Fitting a helical minibinder to a pentapeptide repeat protein

How can a helical binder cover a surface where oily side chains lie among glycines, polar groups and acids? Burying the oily parts is favorable, but every polar group that loses its water needs a new partner. This is the problem posed by the strands and loops of our target, a pentapeptide repeat-containing protein from Burkholderiales.

Target sequence: MLYEGERFETSLRKPAGWNDHIYRYCEFIGIDTEGGNVDSTFIGCTIERCTWYWGLFNCALFVNVKFTDCTFRGTSFAGCKFVECEFVDCHFVKDNLNGVCSFNDNAWYKCTQTRCPGLEAEFLSRPPASRRPVAKYAKGRA

Starting minibinder, 80 residues: MTLKGALRELADVAEEGREAIERARDREEAAELAEESLEEAVEQVEDAARRLPGRRRRRLLPVLFVEARFLARLVDRVGR

Computed backbone of the complex, before any changes:
Amino acid sequence: MLYEGERFETSLRKPAGWNDHIYRYCEFIGIDTEGGNVDSTFIGCTIERCTWYWGLFNCALFVNVKFTDCTFRGTSFAGCKFVECEFVDCHFVKDNLNGVCSFNDNAWYKCTQTRCPGLEAEFLSRPPASRRPVAKYAKGRA
Amino acid sequence: MTLKGALRELADVAEEGREAIERARDREEAAELAEESLEEAVEQVEDAARRLPGRRRRRLLPVLFVEARFLARLVDRVGR
């Protein structure tokens, strides 16, 4: 389903969800998610103060999306594409069973990050071959 | 292409397992359903590893590990 210009605060209401939708110019604010897949397409969206605990970001597409003050706890990102996205004050941290966030086979194009502990380490240990003219300088203390 | 399909199949197995656990009547049944879901997920990962061209496609294990921890939480939540 296509959603345009919607504002989702605190919860996604059915039929909205993190799977099988296209979100254009939507705002997601203060939504806490435990488990489940994220495989939707997000274009020109903002995602603020959202938390994922044990999330599965699988082949999701993010184009011109800004993540601000989000927390990802024990969450996996696999096969996702991030195009011209910005991450500000986001945290990629362990769950309560010492499970770390993981990143596998993702593509990053013209993305930036500022003060994102956990994401900074990922960028430093395996920079994508083609894209990161601005993000590779960010160094935060965890 | 086939990585996307493999991730989707794994996600579908995981979703079915979570839904089954949510309908469990007690913790013992939930644990049995979680074990069945994880066994099916492992089979999907092994199948994907044989079918994907080479390389790091079989690096689906982090996804499986995240799901296993979430299923354990769901089982613990059933009952007291």
């Amino acid at each position: 389903m296509l959603y345009e210009g919607e504002r989702f605060e605190t919860s996604l209401r059915k039929p909205a969800g993190w799977n099988d939708h296209i979100y254009r110019y939507c705002e997601f604010i203060g939504i806490d998610t435990e488990g489940g897949n994220v495989d939707s397409t997000f274009i020109g969206c903002t995602i603020e103060r959202c938390t994922w605990y044990w999330g599965l970001f699988n082949c999701a597409l993010f184009v011109n999306v800004k993540f601000t003050d989000c927390t990802f706890r024990g969450t996996s990102f696999a096969g996702c594409k991030f195009v011209e996205c910005e991450f500000v004050d986001c945290h990629f941290v362990k769950d309560n069973l010492n499970g770390v966030c993981s990143f596998n086979d993702n593509a990053w194009y013209k993305c930036t990050q500022t003060r994102c502990p956990g994401l900074e380490a990922e960028f430093l240990s395996r920079p994508p071959a083609s894209r990161r003219p601005v993000a590779k300088y960010a160094k935060g203390r965890a | 292409m086939t990585l996307k399909g493999a991730l989707r199949e794994l996600a579908d197995v995981a979703e079915e397992g979570r839904e089954a656990i949510e309908r469990a009547r007690d913790r013992e049944e939930a644990a049995e359903l979680a074990e069945e879901s994880l066994e099916e997920a492992v089979e999907q990962v092994e199948d994907a590893a044989r079918r994907l061209p080479g390389r790091r496609r079989r690096r689906l294990l982090p996804v499986l590990f995240v799901e296993a921890r979430f299923l354990a939480r769901l089982v613990d939540r059933v009952g007291r």

Every complex here is modeled, so structures and binding outcomes alike are predictions rather than measurements. Each variant is made from, and compared with, the current lead, initially the starting design. All mutations are in the binder.

Problem: Would R77V, in helix 3, disrupt binding to the target?

Solution: Yes, predicted binding weakens. A long, positive side chain becomes short and branched, but neither design settles into a reliable pose, so contacts cannot explain the loss.

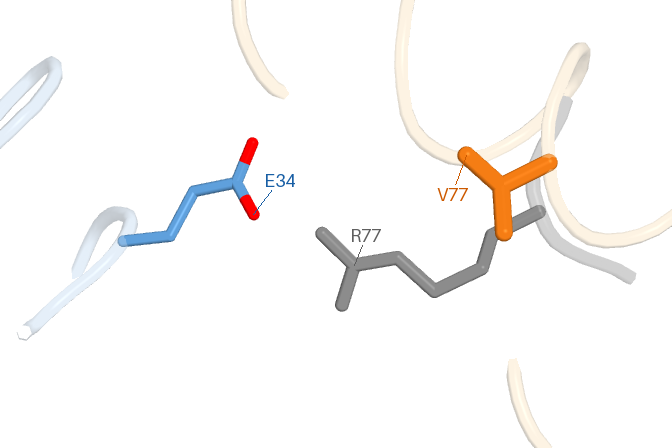
R77V near target Glu34, with the old side chain gray, the new one orange and the target's residues blue. In every panel, a dashed line is a polar contact in that particular model; the text counts only contacts that most of the models share.

Problem: Would the V66M variant outcompete the current lead?

Solution: No, it is predicted to lose. Methionine keeps this helix 3 position oily while adding length, but with both placements uncertain, the cause stays open.

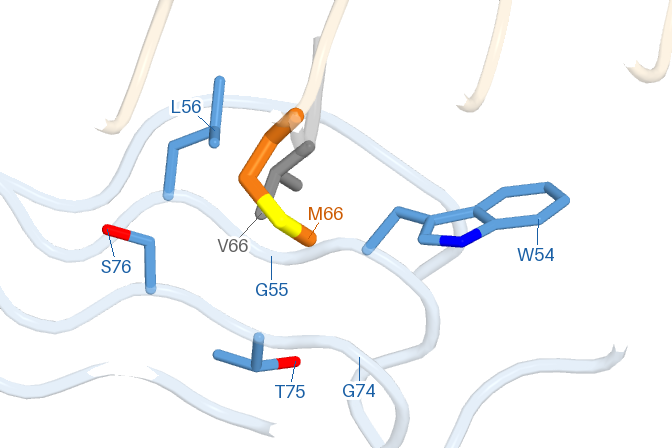
V66M with target Trp54, Leu56 and Ser76.

Problem: Is R56Q, in helix 3, harmful or helpful to the complex?

Solution: Neither; it is computed to be roughly neutral. Glutamine removes a charge while staying polar, though neither design docks clearly enough to show contacts. We keep the starting design.

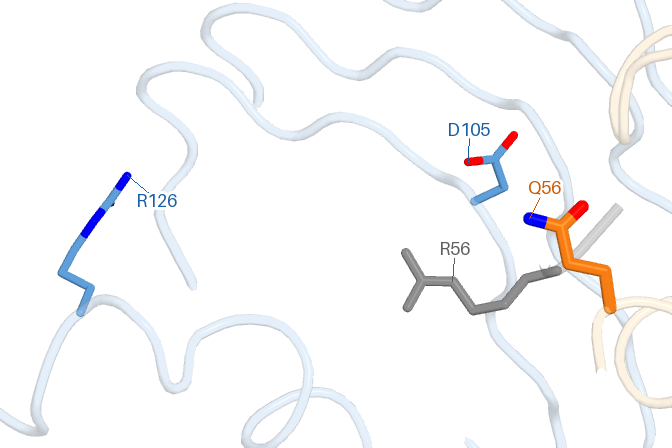
R56Q with target Asp105 and Arg126.

Problem: Would R73S, in helix 3, disrupt binding?

Solution: No, it enhances predicted binding. A well-defined pose now appears, with the binder's Ser73 against target Trp54. Perhaps arginine is too bulky to sit beside that broad ring. This variant becomes the current lead.

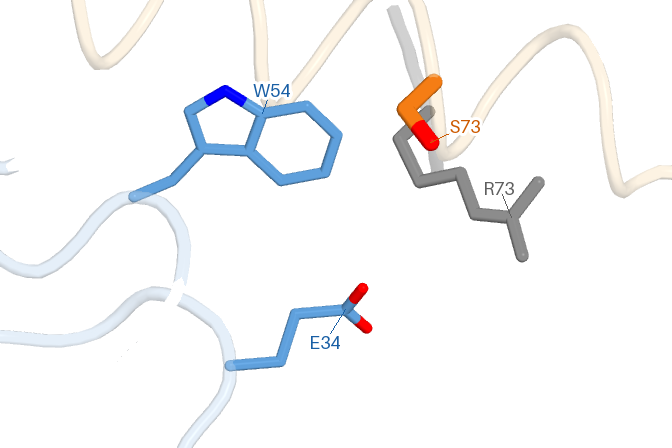
R73S with target Glu34 and Trp54.

Problem: Would the V66T variant outcompete the current lead?

Solution: No, we expect it to lose. The binder's Val66 nestles against target Trp54, Leu56 and Ser76, and with threonine the pose becomes uncertain. The two side chains are similar in shape, so burying a hydroxyl is the likely cost. Methionine's earlier loss suggests that shape matters too.

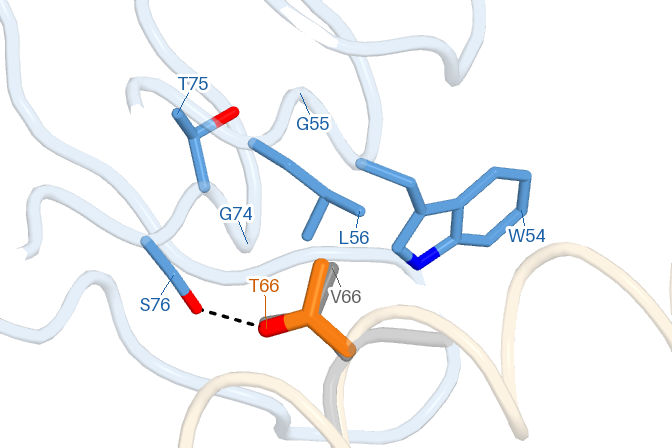
V66T with target Trp54, Leu56 and Ser76.

Problem: Is R56N+S73I harmful or helpful?

Solution: Very harmful, the model predicts, and no dependable pose remains. Asparagine cannot replace the salt bridge from binder Arg56 to target Asp105, and isoleucine may crowd target Trp54 where serine fits. Either mutation could be responsible.

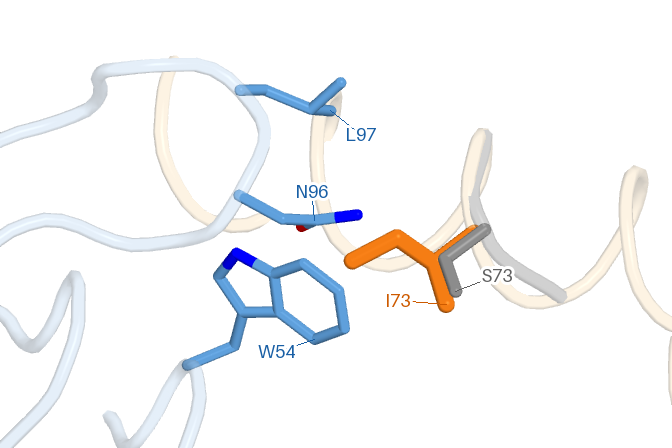
S73I, overlaid on the earlier pose, with target Trp54, Asn96 and Leu97.

Problem: Would V63N, in helix 3, disrupt binding?

Solution: Yes, predicted binding falls sharply. The binder's Val63 rests on target Leu56, whereas the variant finds no clear placement. Leucine's side chain offers an amide no hydrogen bonds, so asparagine probably sheds water without compensation.

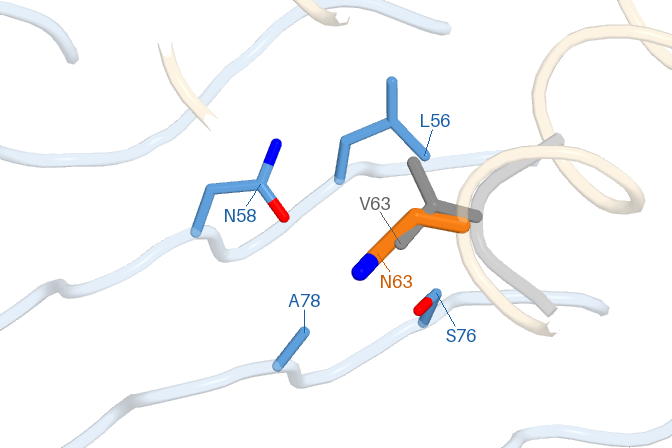
V63N, overlaid on the earlier pose, with target Leu56, Asn58 and Ala78.

Problem: Would the F70M+S73Y variant outcompete the current lead?

Solution: No, it is predicted to lose badly, and its pose is unresolved. In helix 3, binder Phe70 lies across target Glu34, Gly35 and Trp54. Methionine lacks its flat face, while tyrosine brings bulk to serine's place beside Trp54. We cannot separate the two effects.

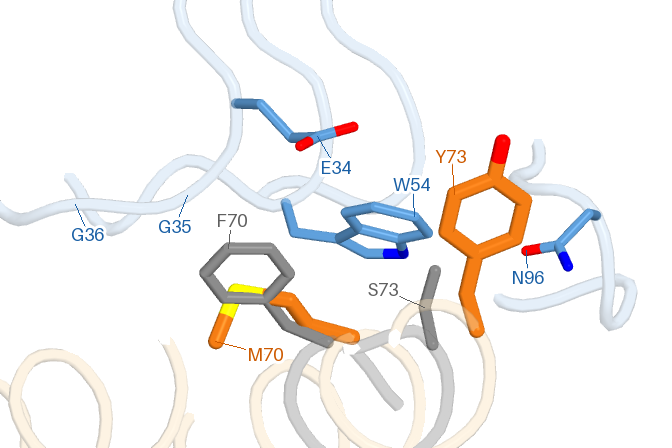
F70M+S73Y with target Glu34, Gly35 and Trp54.

Problem: Is F70V alone harmful or helpful?

Solution: Strongly harmful in the prediction, leaving no trustworthy pose. Glycine exposes its backbone, making target Gly35 a good resting place for a ring. Valine is probably too short to cover both that spot and target Trp54.

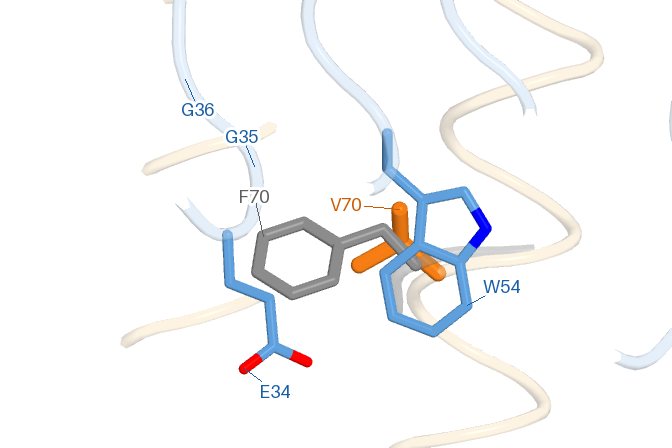
F70V with target Glu34, Gly35, Gly36 and Trp54.

Problem: Would P62A+V63L, in helix 3, disrupt binding?

Solution: Yes, modeled binding suffers greatly, and the placement becomes doubtful. Binder Pro62 only grazes target Ser76, Ser102 and Asn104, while binder Val63 meets target Leu56. Leucine may fit poorly despite being oily, or removing proline may reshape the helix.

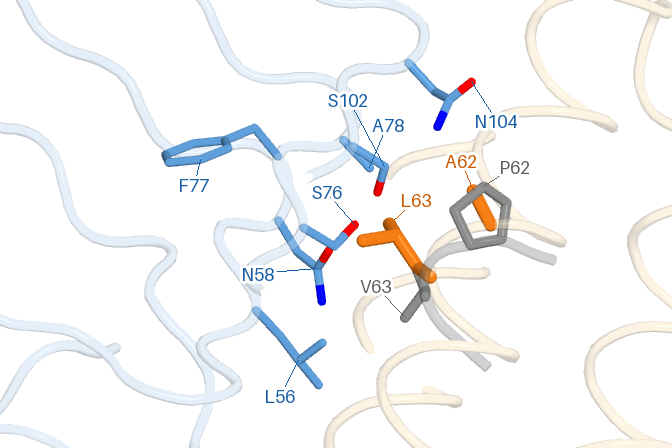
P62A+V63L, overlaid on the earlier pose, with target Leu56, Ser76, Ser102 and Asn104.

Problem: Would the R56Y+R69D variant outcompete the current lead?

Solution: No, it is expected to fall far behind, with no settled pose. In helix 3, binder Arg69 lies along target Trp54, Leu97 and Gly99 and pairs with Asp95, which an aspartate would likely repel. Tyrosine also forfeits binder Arg56's bridge to target Asp105, so the blame may be shared.

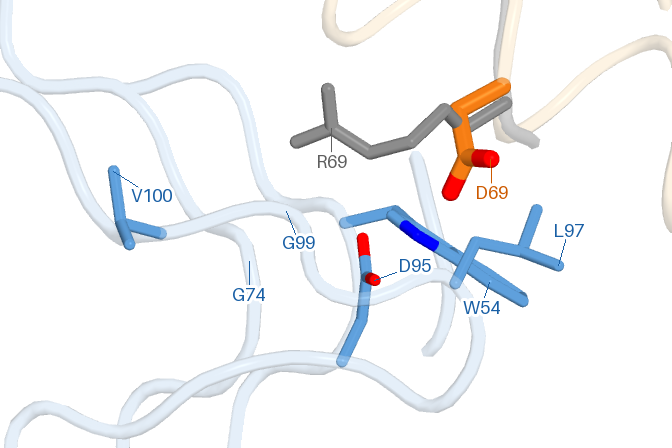
R69D, overlaid on the earlier pose, with target Trp54, Asp95 and Leu97.

Problem: Is R77G harmful or helpful?

Solution: It is computed to be very harmful. Binder Arg77 forms a salt bridge with target Glu34, and with glycine the docking becomes unreliable. Glycine may loosen the helix, but valine also loses here, which suggests that the charge matters.

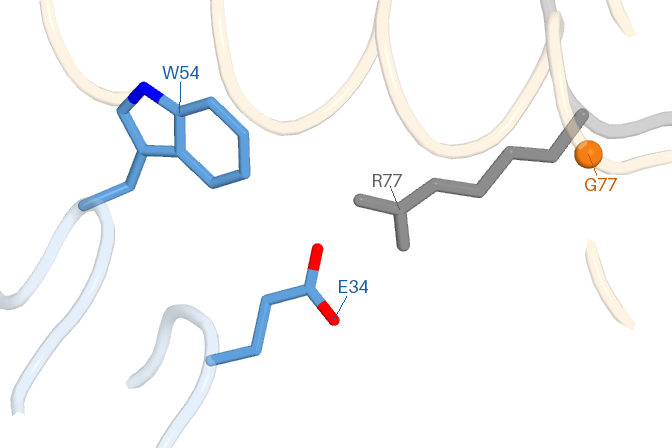
R77G with target Glu34 and Trp54.

Problem: Would L3H+K4R, in helix 1, disrupt binding?

Solution: Yes, predicted binding drops steeply, and no clear pose survives. Binder Leu3 touches target Asp105, and binder Lys4 leans on target Cys59. Histidine adds polarity and arginine has a broader charged tip, so either could spoil the fit.

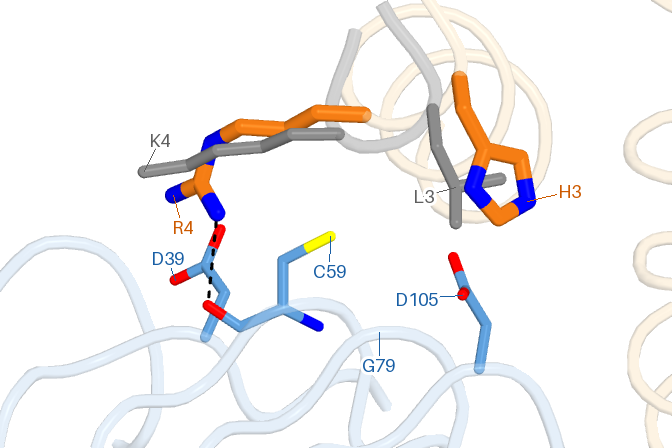
L3H+K4R with target Asp39, Cys59 and Asp105.

Problem: Would the K4L variant outcompete the current lead?

Solution: No, the model has it losing heavily, without a definite pose. Leucine might seem a good partner for target Cys59, but lysine combines a slender hydrocarbon stem with a positive tip, which plausibly suits a cysteine with acidic neighbors.

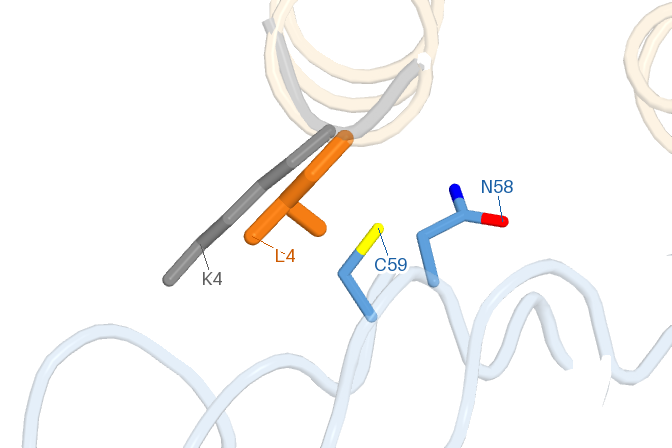
K4L, overlaid on the earlier pose, with target Asn58 and Cys59.

Problem: Is E67I, in helix 3, harmful or helpful?

Solution: Helpful, by a large predicted margin. The binder's Glu67 only brushes target Leu56, whereas Ile67 packs against it. The gain probably comes from covering an oily side chain, and perhaps from removing a negative charge near an acidic surface. This variant becomes the current lead.

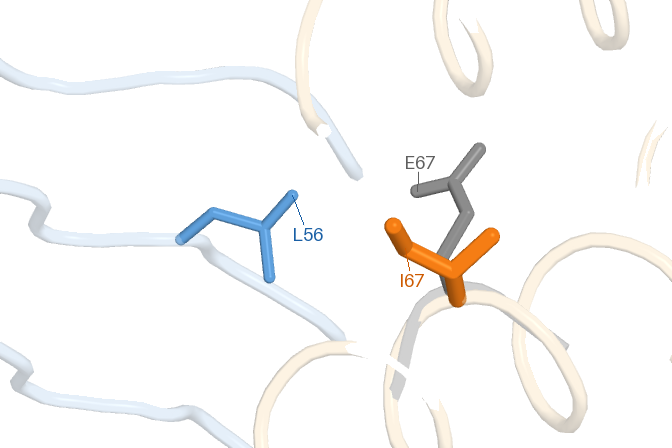
E67I with target Leu56.

Problem: Would R59L+S73P, in helix 3, disrupt binding?

Solution: Yes, predicted binding is weaker. Binder Leu59 touches target Asn104 and Asp105 but lacks arginine's salt bridge to the latter. Binder Pro73 still meets target Trp54, though proline may distort the helix. Elsewhere, binder Leu3 gains contact with target Cys59, and binder Arg69 loses its packing against target Asp95. Neither mutation is tested alone.

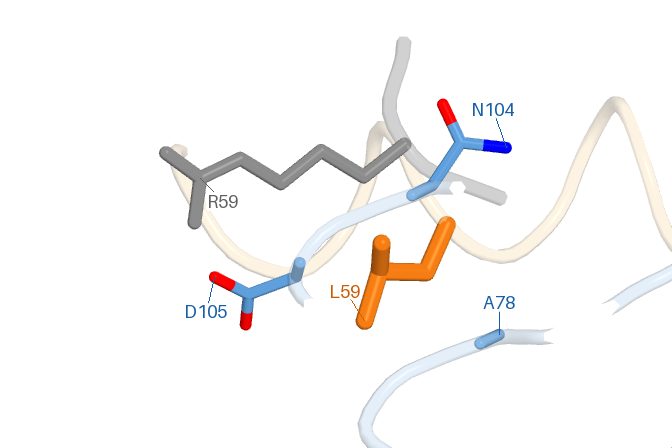
R59L with target Ala78, Asn104 and Asp105.

Problem: Would the R59G+F65S variant outcompete the current lead?

Solution: Yes, the prediction is that it would. Binder Gly59 gives up the bridge to target Asp105 and merely skims Ala78 and Asn104. Binder position 65, also in helix 3, makes no consistent target contact before or after. Meanwhile, binder Leu3 and Arg58 gain packing against target Cys59 and Asn104, respectively. The binder may settle differently, but the contacts do not tell us which mutation helps. Both pass into the current lead.

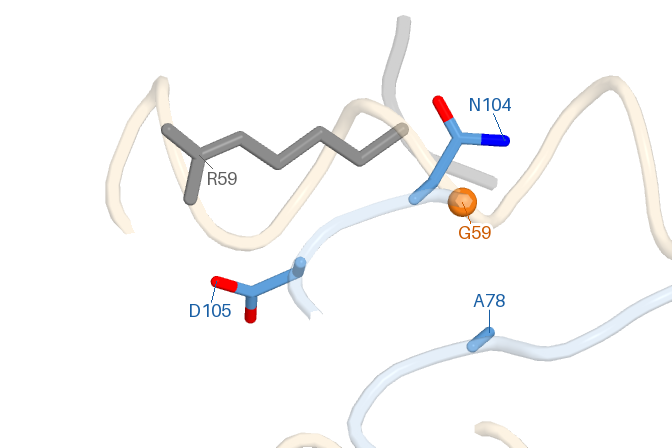
R59G with target Ala78, Asn104 and Asp105.

Problem: Is R8D+R77A harmful or helpful?

Solution: Severely harmful, as modeled. In helix 1, binder Arg8 bridges target Asp20 and Asp39, whereas aspartate puts a like charge beside Asp39. Alanine at 77 loses the bridge to target Glu34. Binder Lys4 trades its packing against target Asp39 for a salt bridge, but binder Leu3 leaves target Cys59 and binder Arg56 loses its bridge to target Asp105. Poorer charge pairing is the likely cause, though we cannot apportion it.

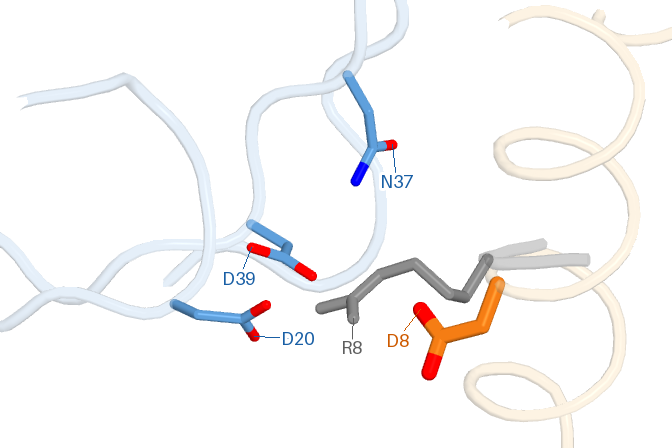
R8D with target Asp20, Asn37 and Asp39.

The best design overall carries R59G+F65S+E67I+S73 in place of Arg73, that is, R59G+F65S+E67I+R73S. Its interface is modeled with confidence, and it is predicted to bind far better than the start.

Its sequence: MTLKGALRELADVAEEGREAIERARDREEAAELAEESLEEAVEQVEDAARRLPGRRRRGLLPVLSVIARFLASLVDRVGR

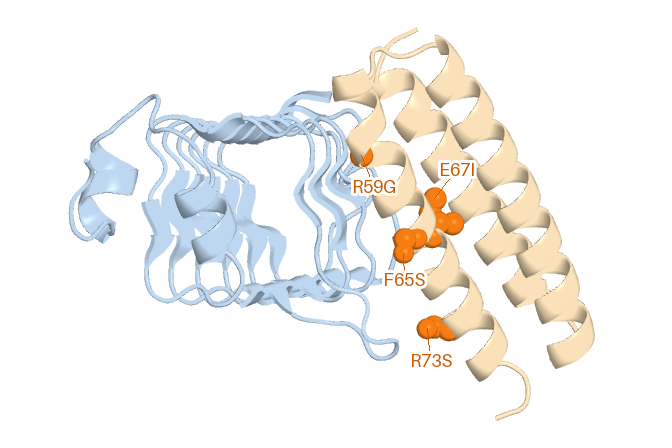
The final complex, with the target pale blue, the binder pale orange and side chains that differ from the start as orange spheres.

What, then, does this target want? The predictions favor an oily center on helix 3, with binder Val63, Val66 and Ile67 covering target Leu56, and binder Val66 and Phe70 meeting target Trp54. They favor a flat ring at position 70, reaching over target Gly35, and a small residue such as serine at 73.

Around that center, they favor positive side chains facing the target's acids: binder Lys4 by target Asp39 and Cys59, Arg8 with Asp20 and Asp39, Arg56 with Asp105, Arg69 with Asp95, and Arg77 with Glu34. Single mutations support Lys4 and Arg77, while the case for the others rests on contacts and paired mutations. Not every bridge is needed, since the best design does without Arg59.

The predictions disfavor polar groups at binder positions 63, 66 and 67, extra length at 66 and bulk at 73. With less certainty, they also argue against proline at 73 and against acids placed opposite the target's aspartates.